# A nanobody against a Halorubrum glutamyl-tRNA reductase dimerisation domain protein

An arginine stands out from a leucine-rich helix at this site, offering a binder both a positive charge and a long stem to lie against. It belongs to the target, a Halorubrum protein containing a tetrapyrrole biosynthesis glutamyl-tRNA reductase dimerisation domain. All structures and outcomes here were computed, and none was tested experimentally.

Target sequence: MDDDELEELRERTDRGSRLDTAAGETDRGAFRESIAEHLEAIDAGERQKALSAWDGPLAAFVAALEEEEHADRREAIVDALGEELGVDVDDPKKSELLALTLRVGFQEVAGEDLEALREALREDAAKGL

Starting nanobody (VHH): QVQLVESGGGLVQSGDSLRLSCTASGRLSDIILVGWYRQAPGKRRELVADILLTNLISYADSVKGRFTISRDNTKDTVYLQMNSLKPEDTAVYYCNAIDSENVRNYWGKGTQVTVSS

Structure prediction before any mutation:
């Protein structure tokens, strides 16, 4: 058994321990610090705070939703977002609609990772004390 | 700019309930983290409860099961329902919000809650 095979075996064993709650909390601490550094850069004007993506079809889709003749369709989407989030969402602006949609996505796939964001924001609040 | 105004504090008896309100001058949907802190005399300001994004709620252990945080985006208001109040809950309660645009930290002026035995 060569060194590469031993290393592979160690990686498989470590994969199991990476699912450990303690390991997850340590990794979340490093992620929290990374978030905090980016929050400071945004506050200093050193990093862009806008999220963007190049997607022609989705840009066209959103643009069509903003037309008055499609207001009922936009309203149905807003209602679905509100139901998914468990909140009452009333007539959001375009940027709010996009942000709400992203928030649903991240809450569905990265809920535990969002705890690091909460922790970083709480640390920023403590600095204001 | 976001301004926060708390209301609903007062003097109550142990076991009573109070409901605090925090009204924001901007839209709550533009706030990424909003919640309540409290500071008792001679103690550090401590987290009571907050809401991350729209609905990810967290409570301090000392208030779990007795306090409920909620929001009403149509009124841009965050509430803290405080049930089964104890003398240990006596503090100035502060509303805190962090906007999503500038990651700026806003504090209200606070409202006094006093719970007598």
């Amino acid at each position: 058994m060569d060194d590469d095979e031993l290393e592979e075996l160690r990686e498989r064993t470590d994969r199991g321990s990476r699912l450990d709650t303690a390991a997850g909390e340590t990794d979340r601490g490093a992620f929290r610090e990374s978030i905090a550094e980016h929050l400071e850069a945004i506050d200093a004007g050193e990093r862009q705070k806008a999220l963007s993506a190049w997607d022609g079809p989705l840009a066209a889709f959103v643009a069509a939703l903003e037309e008055e003749e499609h207001a009922d369709r936009r309203e149905a989407i807003v209602d679905a977002l509100g139901e998914e989030l468990g909140v009452d969402v009333d007539d959001p602006k375009k940027s709010e609609l996009l942000a709400l949609t992203l928030r649903v996505g991240f809450q569905e796939v990265a809920g535990e990772d969002l705890e690091a964001l909460r922790e970083a924001l709480r640390e920023d609040a403590a600095k204001g004390l | 700019q976001v301004q926060l105004v708390e209301s609903g504090g007062g003097l109550v008896q142990s076991g009573d309930s109070l409901r605090l309100s925090c009204t924001a001058s901007g839209r709550l949907s533009d706030i990424i983290l909003v919640g309540w802190y409290r500071q008792a005399p001679g103690k550090r300001r401590e987290l009571v409860a907050d809401i991350l994004l729209t609905n990810l709620i967290s409570y301090a252990d000392s208030v779990k099961g007795r306090f409920t945080i909620s929001r009403d985006n149509t009124k841009d208001t965050v509430y803290l329902q405080m049930n089964s109040l104890k003398p240990e809950d006596t503090a100035v309660y502060y509303c805190n919000a962090i906007d999503s645009e500038n990651v700026r930290n806003y504090w209200g002026k606070g409202t006094q809650v006093t719970v007598s035995s």

Numbering is sequential along each chain, not by an antibody scheme. At the start, the binder's CDR2 covered that arginine, target Arg118, along with Gln107, Leu114 and Arg122, while CDR1 and CDR3 met at target Leu121. All mutations were in the binder, and each variant was compared with its parent, the best design up to that point.

## 1. Ile32→Leu + Leu53→Val

Ile32→Leu + Leu53→Val weakened predicted affinity, and the parent was kept. Ile32 had rested on target Leu121, and Leu53 on target Arg103, Gln107 and Leu114. The variant had no reliable pose, so even these conservative swaps may have spoiled a close fit.

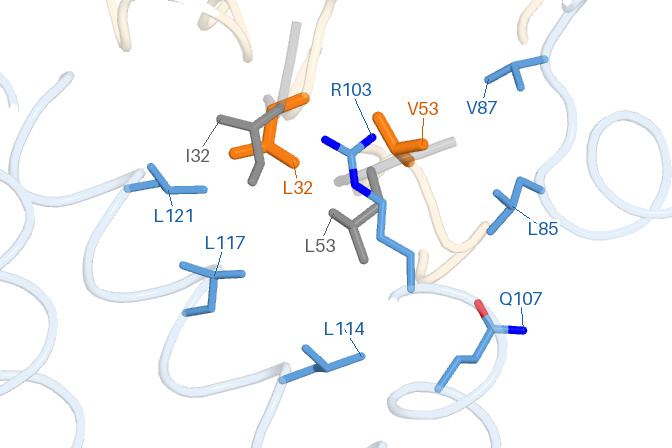
Ile32→Leu + Leu53→Val near target Arg103, Gln107 and Leu121, with old side chains gray, new ones orange and target residues blue. Each close-up shows one of several predicted models, with close polar atoms joined by dashes; only those that persist from model to model count as bonds in the text.

## 2. Ile32→Trp + Ser100→Asp

The model suggested that Ile32→Trp + Ser100→Asp hindered recognition, so neither was retained. Tryptophan may have been too bulky for isoleucine's place on target Leu121, while Ser100 had made no steady contact. With no dependable pose, the cause stayed open.

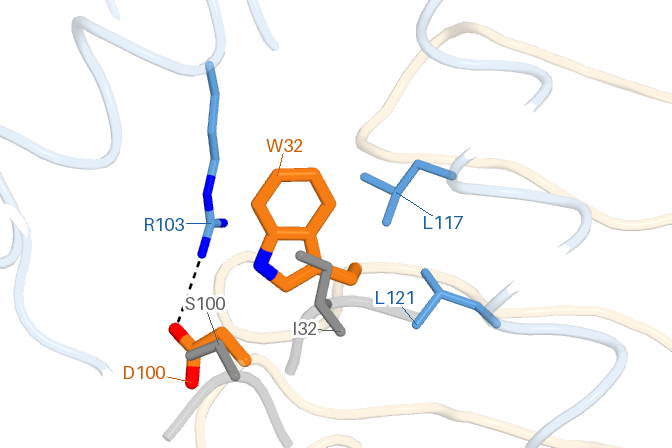
Ile32→Trp + Ser100→Asp with target Arg103, Leu117 and Leu121.

## 3. Leu33→Trp + Asp50→Met + Leu53→Lys + Thr54→His

With Leu33→Trp + Asp50→Met + Leu53→Lys + Thr54→His, predicted binding worsened, and the parent stayed. No clear pose emerged. Methionine could not replace Asp50's salt bridges to target Arg118 and Arg122, and Lys53 brought positive charge to a position facing target Arg103. Either could have contributed.

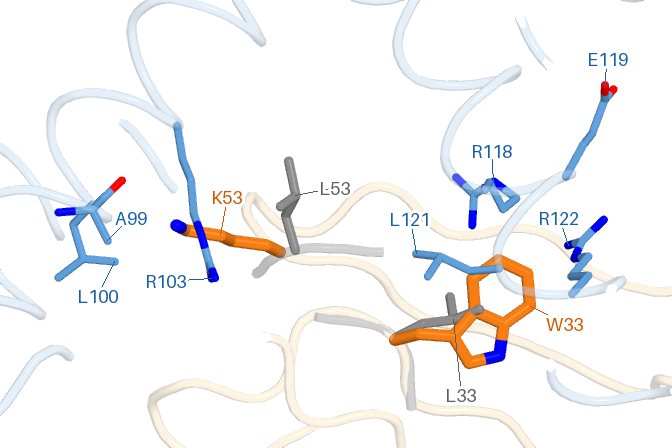
Leu33→Trp and Leu53→Lys, laid onto the earlier design's pose, with target Arg103, Arg118 and Leu121.

## 4. Thr54→Gly + Ser58→Asp

For predicted binding, Thr54→Gly + Ser58→Asp was highly beneficial, and this variant became the parent. Ser58's hydrogen bond to target Arg122 became a salt bridge, which probably outweighed aspartate's nearness to target Glu115. Gly54 only grazed target Val87, where threonine had packed, and may have let CDR2 settle differently: binder Asn55 moved its backbone partner from target Leu85 to Glu84.

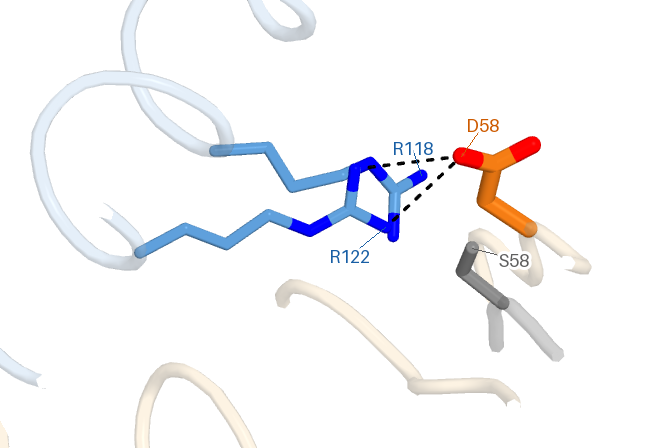
Ser58→Asp with target Arg118 and Arg122.

## 5. Leu33→Pro + Asp50→Gly + Ile51→Leu + Leu56→Phe

According to the model, Leu33→Pro + Asp50→Gly + Ile51→Leu + Leu56→Phe sharply decreased binding, and the set was dropped. The complex could not be placed with confidence. Asp50's salt bridges were again forfeited, and phenylalanine may have fitted poorly where Leu56 had lain against target Gln107 and Leu114.

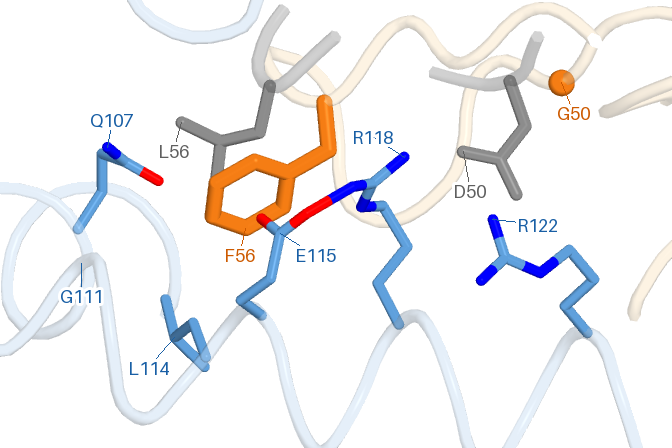
Asp50→Gly and Leu56→Phe with target Gln107, Leu114, Arg118 and Arg122.

## 6. Leu33→Met + Ile98→Tyr

With Leu33→Met + Ile98→Tyr in place, recognition was expected to improve, and both were carried forward. Each position kept its hold on target Leu121 and reached further, Met33 to target Arg118 and Tyr98 to target Asp124. The wider coverage plausibly made up for binder Ile32 easing off Leu121.

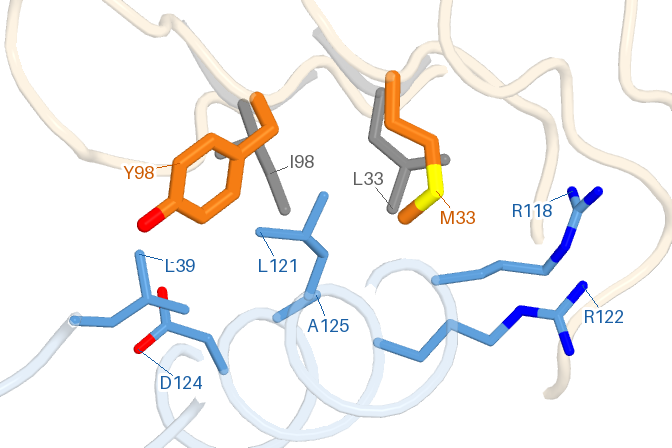
Leu33→Met + Ile98→Tyr with target Arg118, Leu121 and Asp124.

## 7. Ile32→Arg + Glu101→Ile

Ile32→Arg + Glu101→Ile lowered predicted affinity and was discarded. Ile32 had lightly brushed target Arg103, Leu117 and Leu121. Arginine instead put a like charge beside Arg103, which lost its hydrogen bonds to binder Ser29 and Ser100. Position 101 kept its backbone bond to target Lys49, making repulsion at 32 the likelier cause.

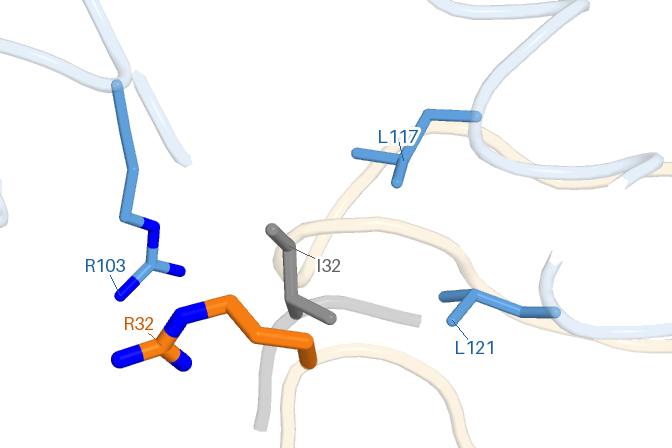
Ile32→Arg with target Arg103, Leu117 and Leu121.

## 8. Asn55→His + Asp99→Gly + Asn102→Gly

The model suggested that Asn55→His + Asp99→Gly + Asn102→Gly enhanced recognition, giving a new parent. His55 kept a backbone hydrogen bond to target Gln107 and laid its ring against that residue. The glycines made little or no contact but may have relaxed CDR3, where Tyr98 gained a hydrogen bond to target Asp124.

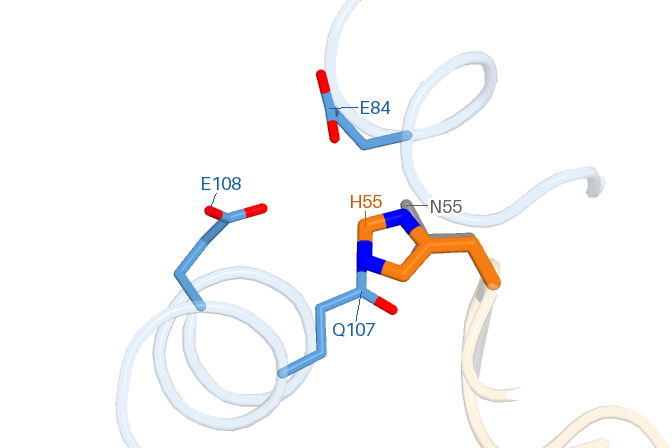
Asn55→His with target Glu84, Gln107 and Glu108.

## 9. Ser29→Asp + Gly54→Ile

After Ser29→Asp + Gly54→Ile, computed binding worsened greatly, and the parent stood. Ile54 added packing against target Leu85, Val87 and Leu100. However, position 29 lost its backbone bond to target Arg103, binder Arg27 lost its salt bridge to target Glu96, and binder Arg71 left target Gly86. Filling one space may have displaced the surrounding loops.

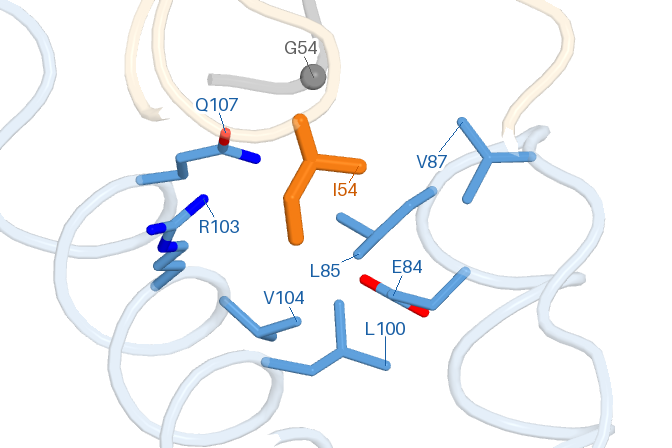
Gly54→Ile with target Leu85, Val87, Leu100 and Gln107.

## 10. Asp30→Gly + Leu53→Tyr + Tyr98→Pro + Gly102→Arg

Asp30→Gly + Leu53→Tyr + Tyr98→Pro + Gly102→Arg was very harmful to predicted binding and was not kept. No trustworthy pose was found. Tyrosine may have overfilled Leu53's place against target Arg103 and Gln107, while proline removed Tyr98's hydrogen-bonding side chain and constrained the CDR3 backbone.

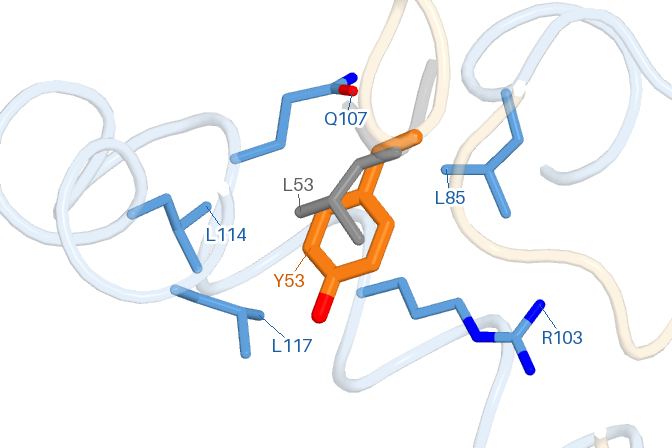
Leu53→Tyr with target Arg103, Gln107 and Leu114.

## 11. Arg27→Pro + Leu53→Glu + Val103→Ile

In the model, Arg27→Pro + Leu53→Glu + Val103→Ile decreased binding steeply, leaving the parent in place. Glu53 formed a salt bridge with target Arg103, and binder Ile103 packed against target Leu39 and Ile42. Those gains apparently could not offset losing Arg27's salt bridge to target Glu96 and the backbone bonds from binder Gly54 and His55 to target Gln107.

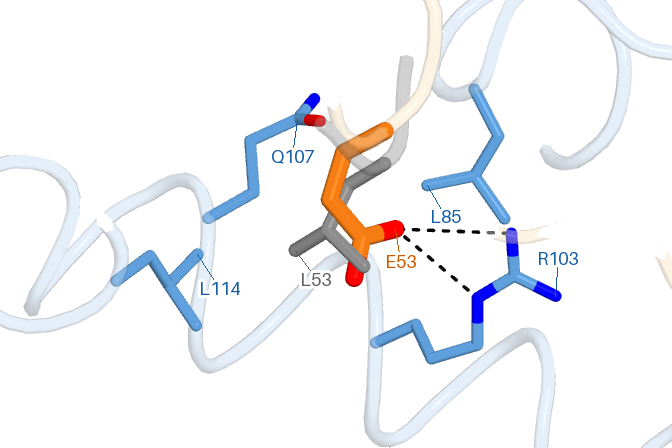
Leu53→Glu with target Leu85, Arg103 and Gln107.

## 12. Leu52→Tyr + Val103→His

Given Leu52→Tyr + Val103→His, recognition was predicted to deteriorate badly, and both were dropped. Tyr52 kept leucine's contacts with target Leu114 and Arg118 and added a hydrogen bond to the Leu114 backbone, while binder His103 met target Lys49. Yet Gly54 and His55 again lost their backbone bonds to target Gln107, perhaps because the larger ring shifted CDR2.

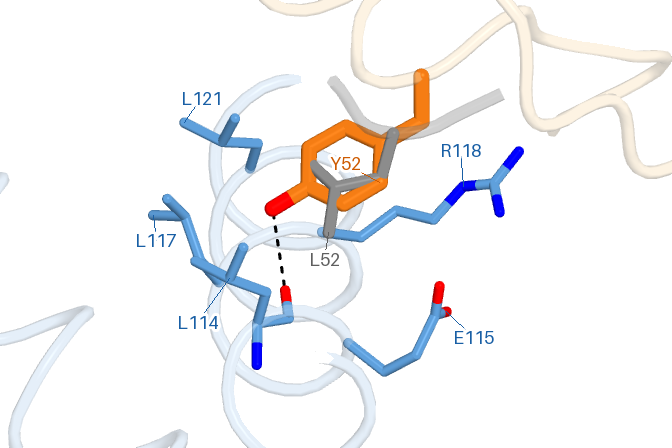
Leu52→Tyr with target Leu114, Arg118 and Leu121.

## 13. Met33→Leu + His55→Asn + Tyr98→Ile

Met33→Leu + His55→Asn + Tyr98→Ile, all returns to starting residues, weakened predicted affinity, so the parent was retained. Leu33 no longer reached target Arg118, and Ile98 let go of target Asp124. Asn55 hydrogen-bonded to target Gln107 but lacked histidine's packing and backbone bond. The individual costs could not be separated.

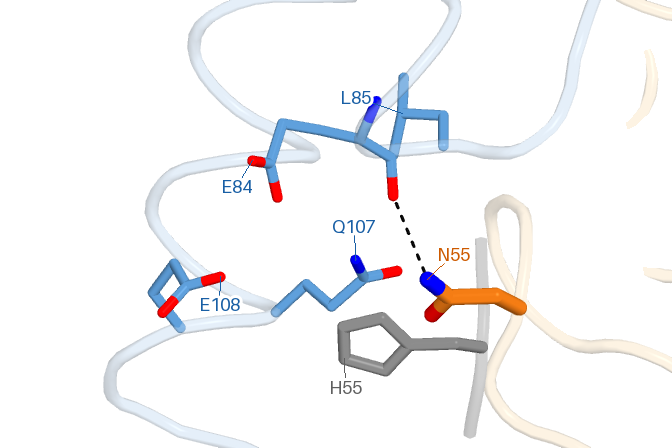
His55→Asn with target Glu84, Gln107 and Glu108.

## 14. Leu28→Phe + Leu53→Thr + Leu56→Pro + Asn96→Asp

The model suggested that Leu28→Phe + Leu53→Thr + Leu56→Pro + Asn96→Asp severely hindered recognition, and none was adopted. The variant had no convincing pose. Both CDR2 leucines had packed against target Gln107, and proline, which lacks an amide hydrogen, may also have disturbed position 56's backbone bond to target Arg118.

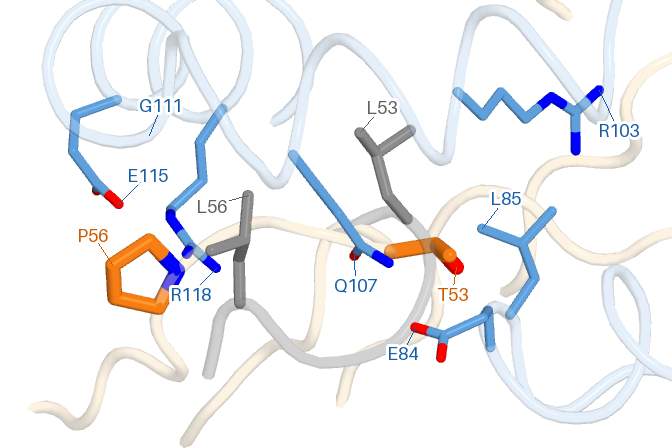
Leu53→Thr and Leu56→Pro, laid onto the earlier design's pose, with target Arg103, Gln107 and Arg118.

## 15. Arg27→Lys + Ile32→Phe + Val34→Ile + Tyr98→Ile

With Arg27→Lys + Ile32→Phe + Val34→Ile + Tyr98→Ile, predicted binding improved, and the variant became the parent. Phe32 packed against target Arg103, Leu117 and Leu121, where isoleucine had made only glancing contact. Lys27 preserved the salt bridge to target Glu96, Ile34 made no steady contact, and Ile98 kept target Leu121 but gave up Asp124. The flat phenyl ring was the likeliest source of the gain, though it was not tested alone.

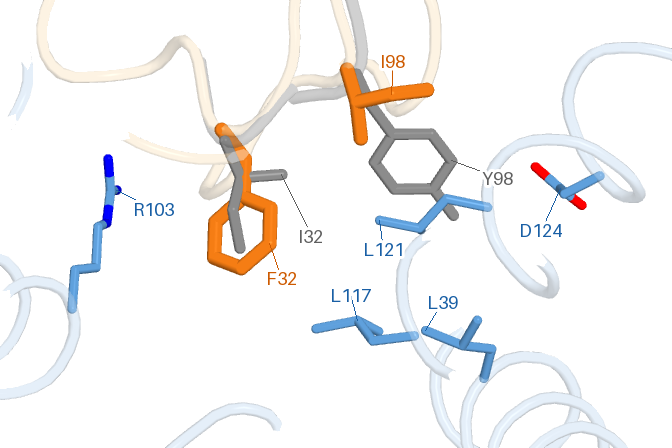
Ile32→Phe and Tyr98→Ile with target Arg103, Leu117, Leu121 and Asp124.

## 16. Leu28→Phe + Leu52→Asn

For computed binding, Leu28→Phe + Leu52→Asn was strongly harmful, and the parent remained. No pose was well supported. Leu28 had only skimmed target Val87 and Asp88, but Leu52 had lain on target Leu114 and Arg118, a largely nonpolar setting that probably suited asparagine poorly.

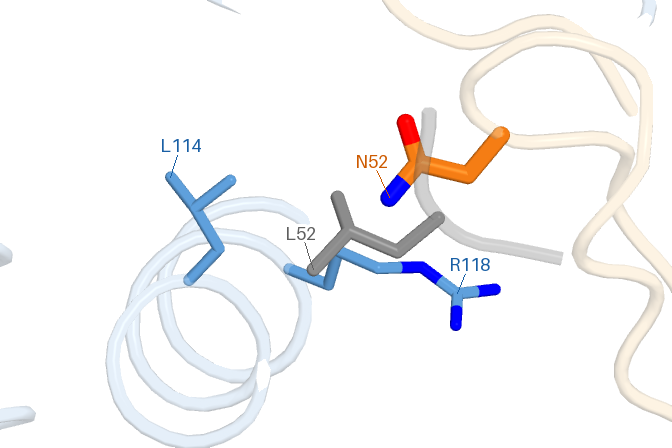
Leu52→Asn with target Leu114 and Arg118.

## 17. Leu28→Tyr + Asp58→Trp

According to the model, Leu28→Tyr + Asp58→Trp greatly decreased binding, so it was set aside. Trp58 still packed against target Arg118 and Arg122 and removed the like-charge pairing with target Glu115, but the Arg122 salt bridge was gone. Tyr28 settled on target Val87 while binder Ser29 lost its backbone bond to target Arg103. Either loss may have mattered.

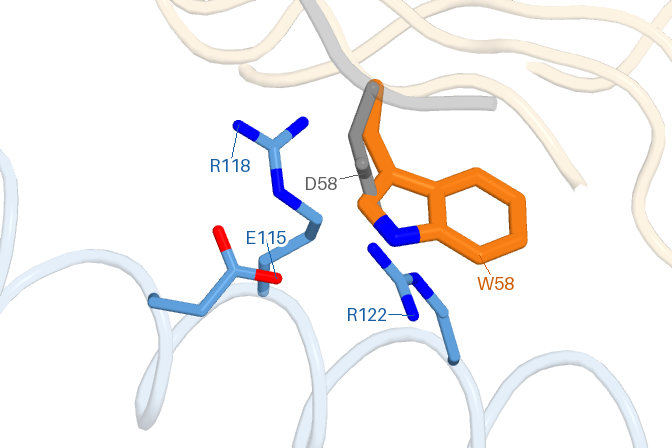
Asp58→Trp with target Glu115, Arg118 and Arg122.

## 18. Lys27→Thr + Gly54→Lys + Leu56→Thr

With Lys27→Thr + Gly54→Lys + Leu56→Thr made, recognition was expected to deteriorate sharply, and the parent was kept. The pose was too uncertain to read. Thr27 could not form a salt bridge with target Glu96, Lys54 may have crowded the turn beside target Gln107, and Thr56 offered less nonpolar surface to target Leu114.

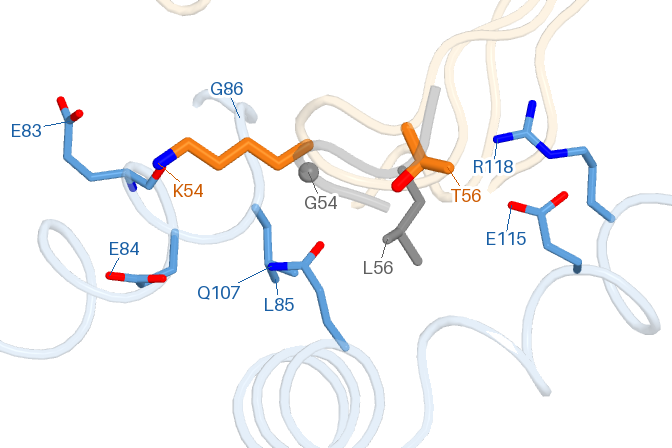
Gly54→Lys and Leu56→Thr with target Leu85, Gln107 and Arg118.

## The final design

Variant 15 was the best overall, with a confidently modelled interface and far better predicted binding than the start. It carried Arg27→Lys + Ile32→Phe + Leu33→Met + Val34→Ile + Thr54→Gly + Asn55→His + Ser58→Asp + Asp99→Gly + Asn102→Gly.

Final sequence: QVQLVESGGGLVQSGDSLRLSCTASGKLSDIFMIGWYRQAPGKRRELVADILLGHLIDYADSVKGRFTISRDNTKDTVYLQMNSLKPEDTAVYYCNAIGSEGVRNYWGKGTQVTVSS

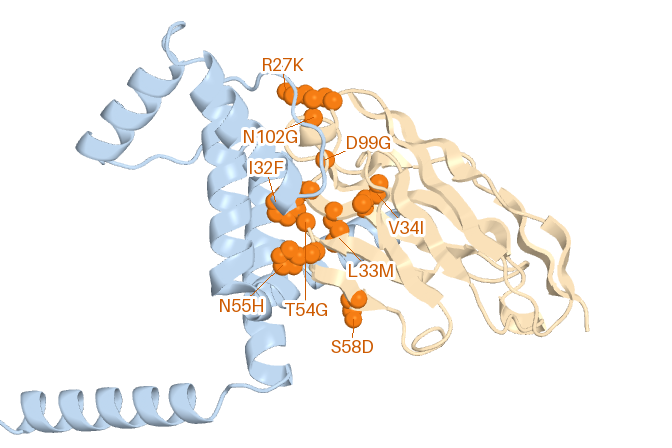
The whole final complex, with the target pale blue, the binder pale orange and side chains that differ from the start as orange spheres.

## What this target wants

Every variant combined mutations, so these preferences are inferences. The predictions favored acidic binder residues at 50 and 58, facing target Arg118 and Arg122, and a basic one at 27 for target Glu96. In CDR2 they favored leucines at 52, 53 and 56 against target Arg103, Gln107, Leu114 and Arg118, with Gly54 and His55 holding Gln107 through their backbones.

Around target Leu121, they favored Phe32, Met33 and either isoleucine or tyrosine at 98. Framework residues completed the interface, with binder Leu47 on target Arg122 and binder Arg45 and Trp107 on target Leu129.

The predictions disfavored variants with positive charge facing target Arg103, larger residues at binder position 54, aromatics at 28, or prolines in the contact loops. New packing or a new salt bridge did not pay when the backbone hydrogen bonds to target Arg103 or Gln107 were lost along the way.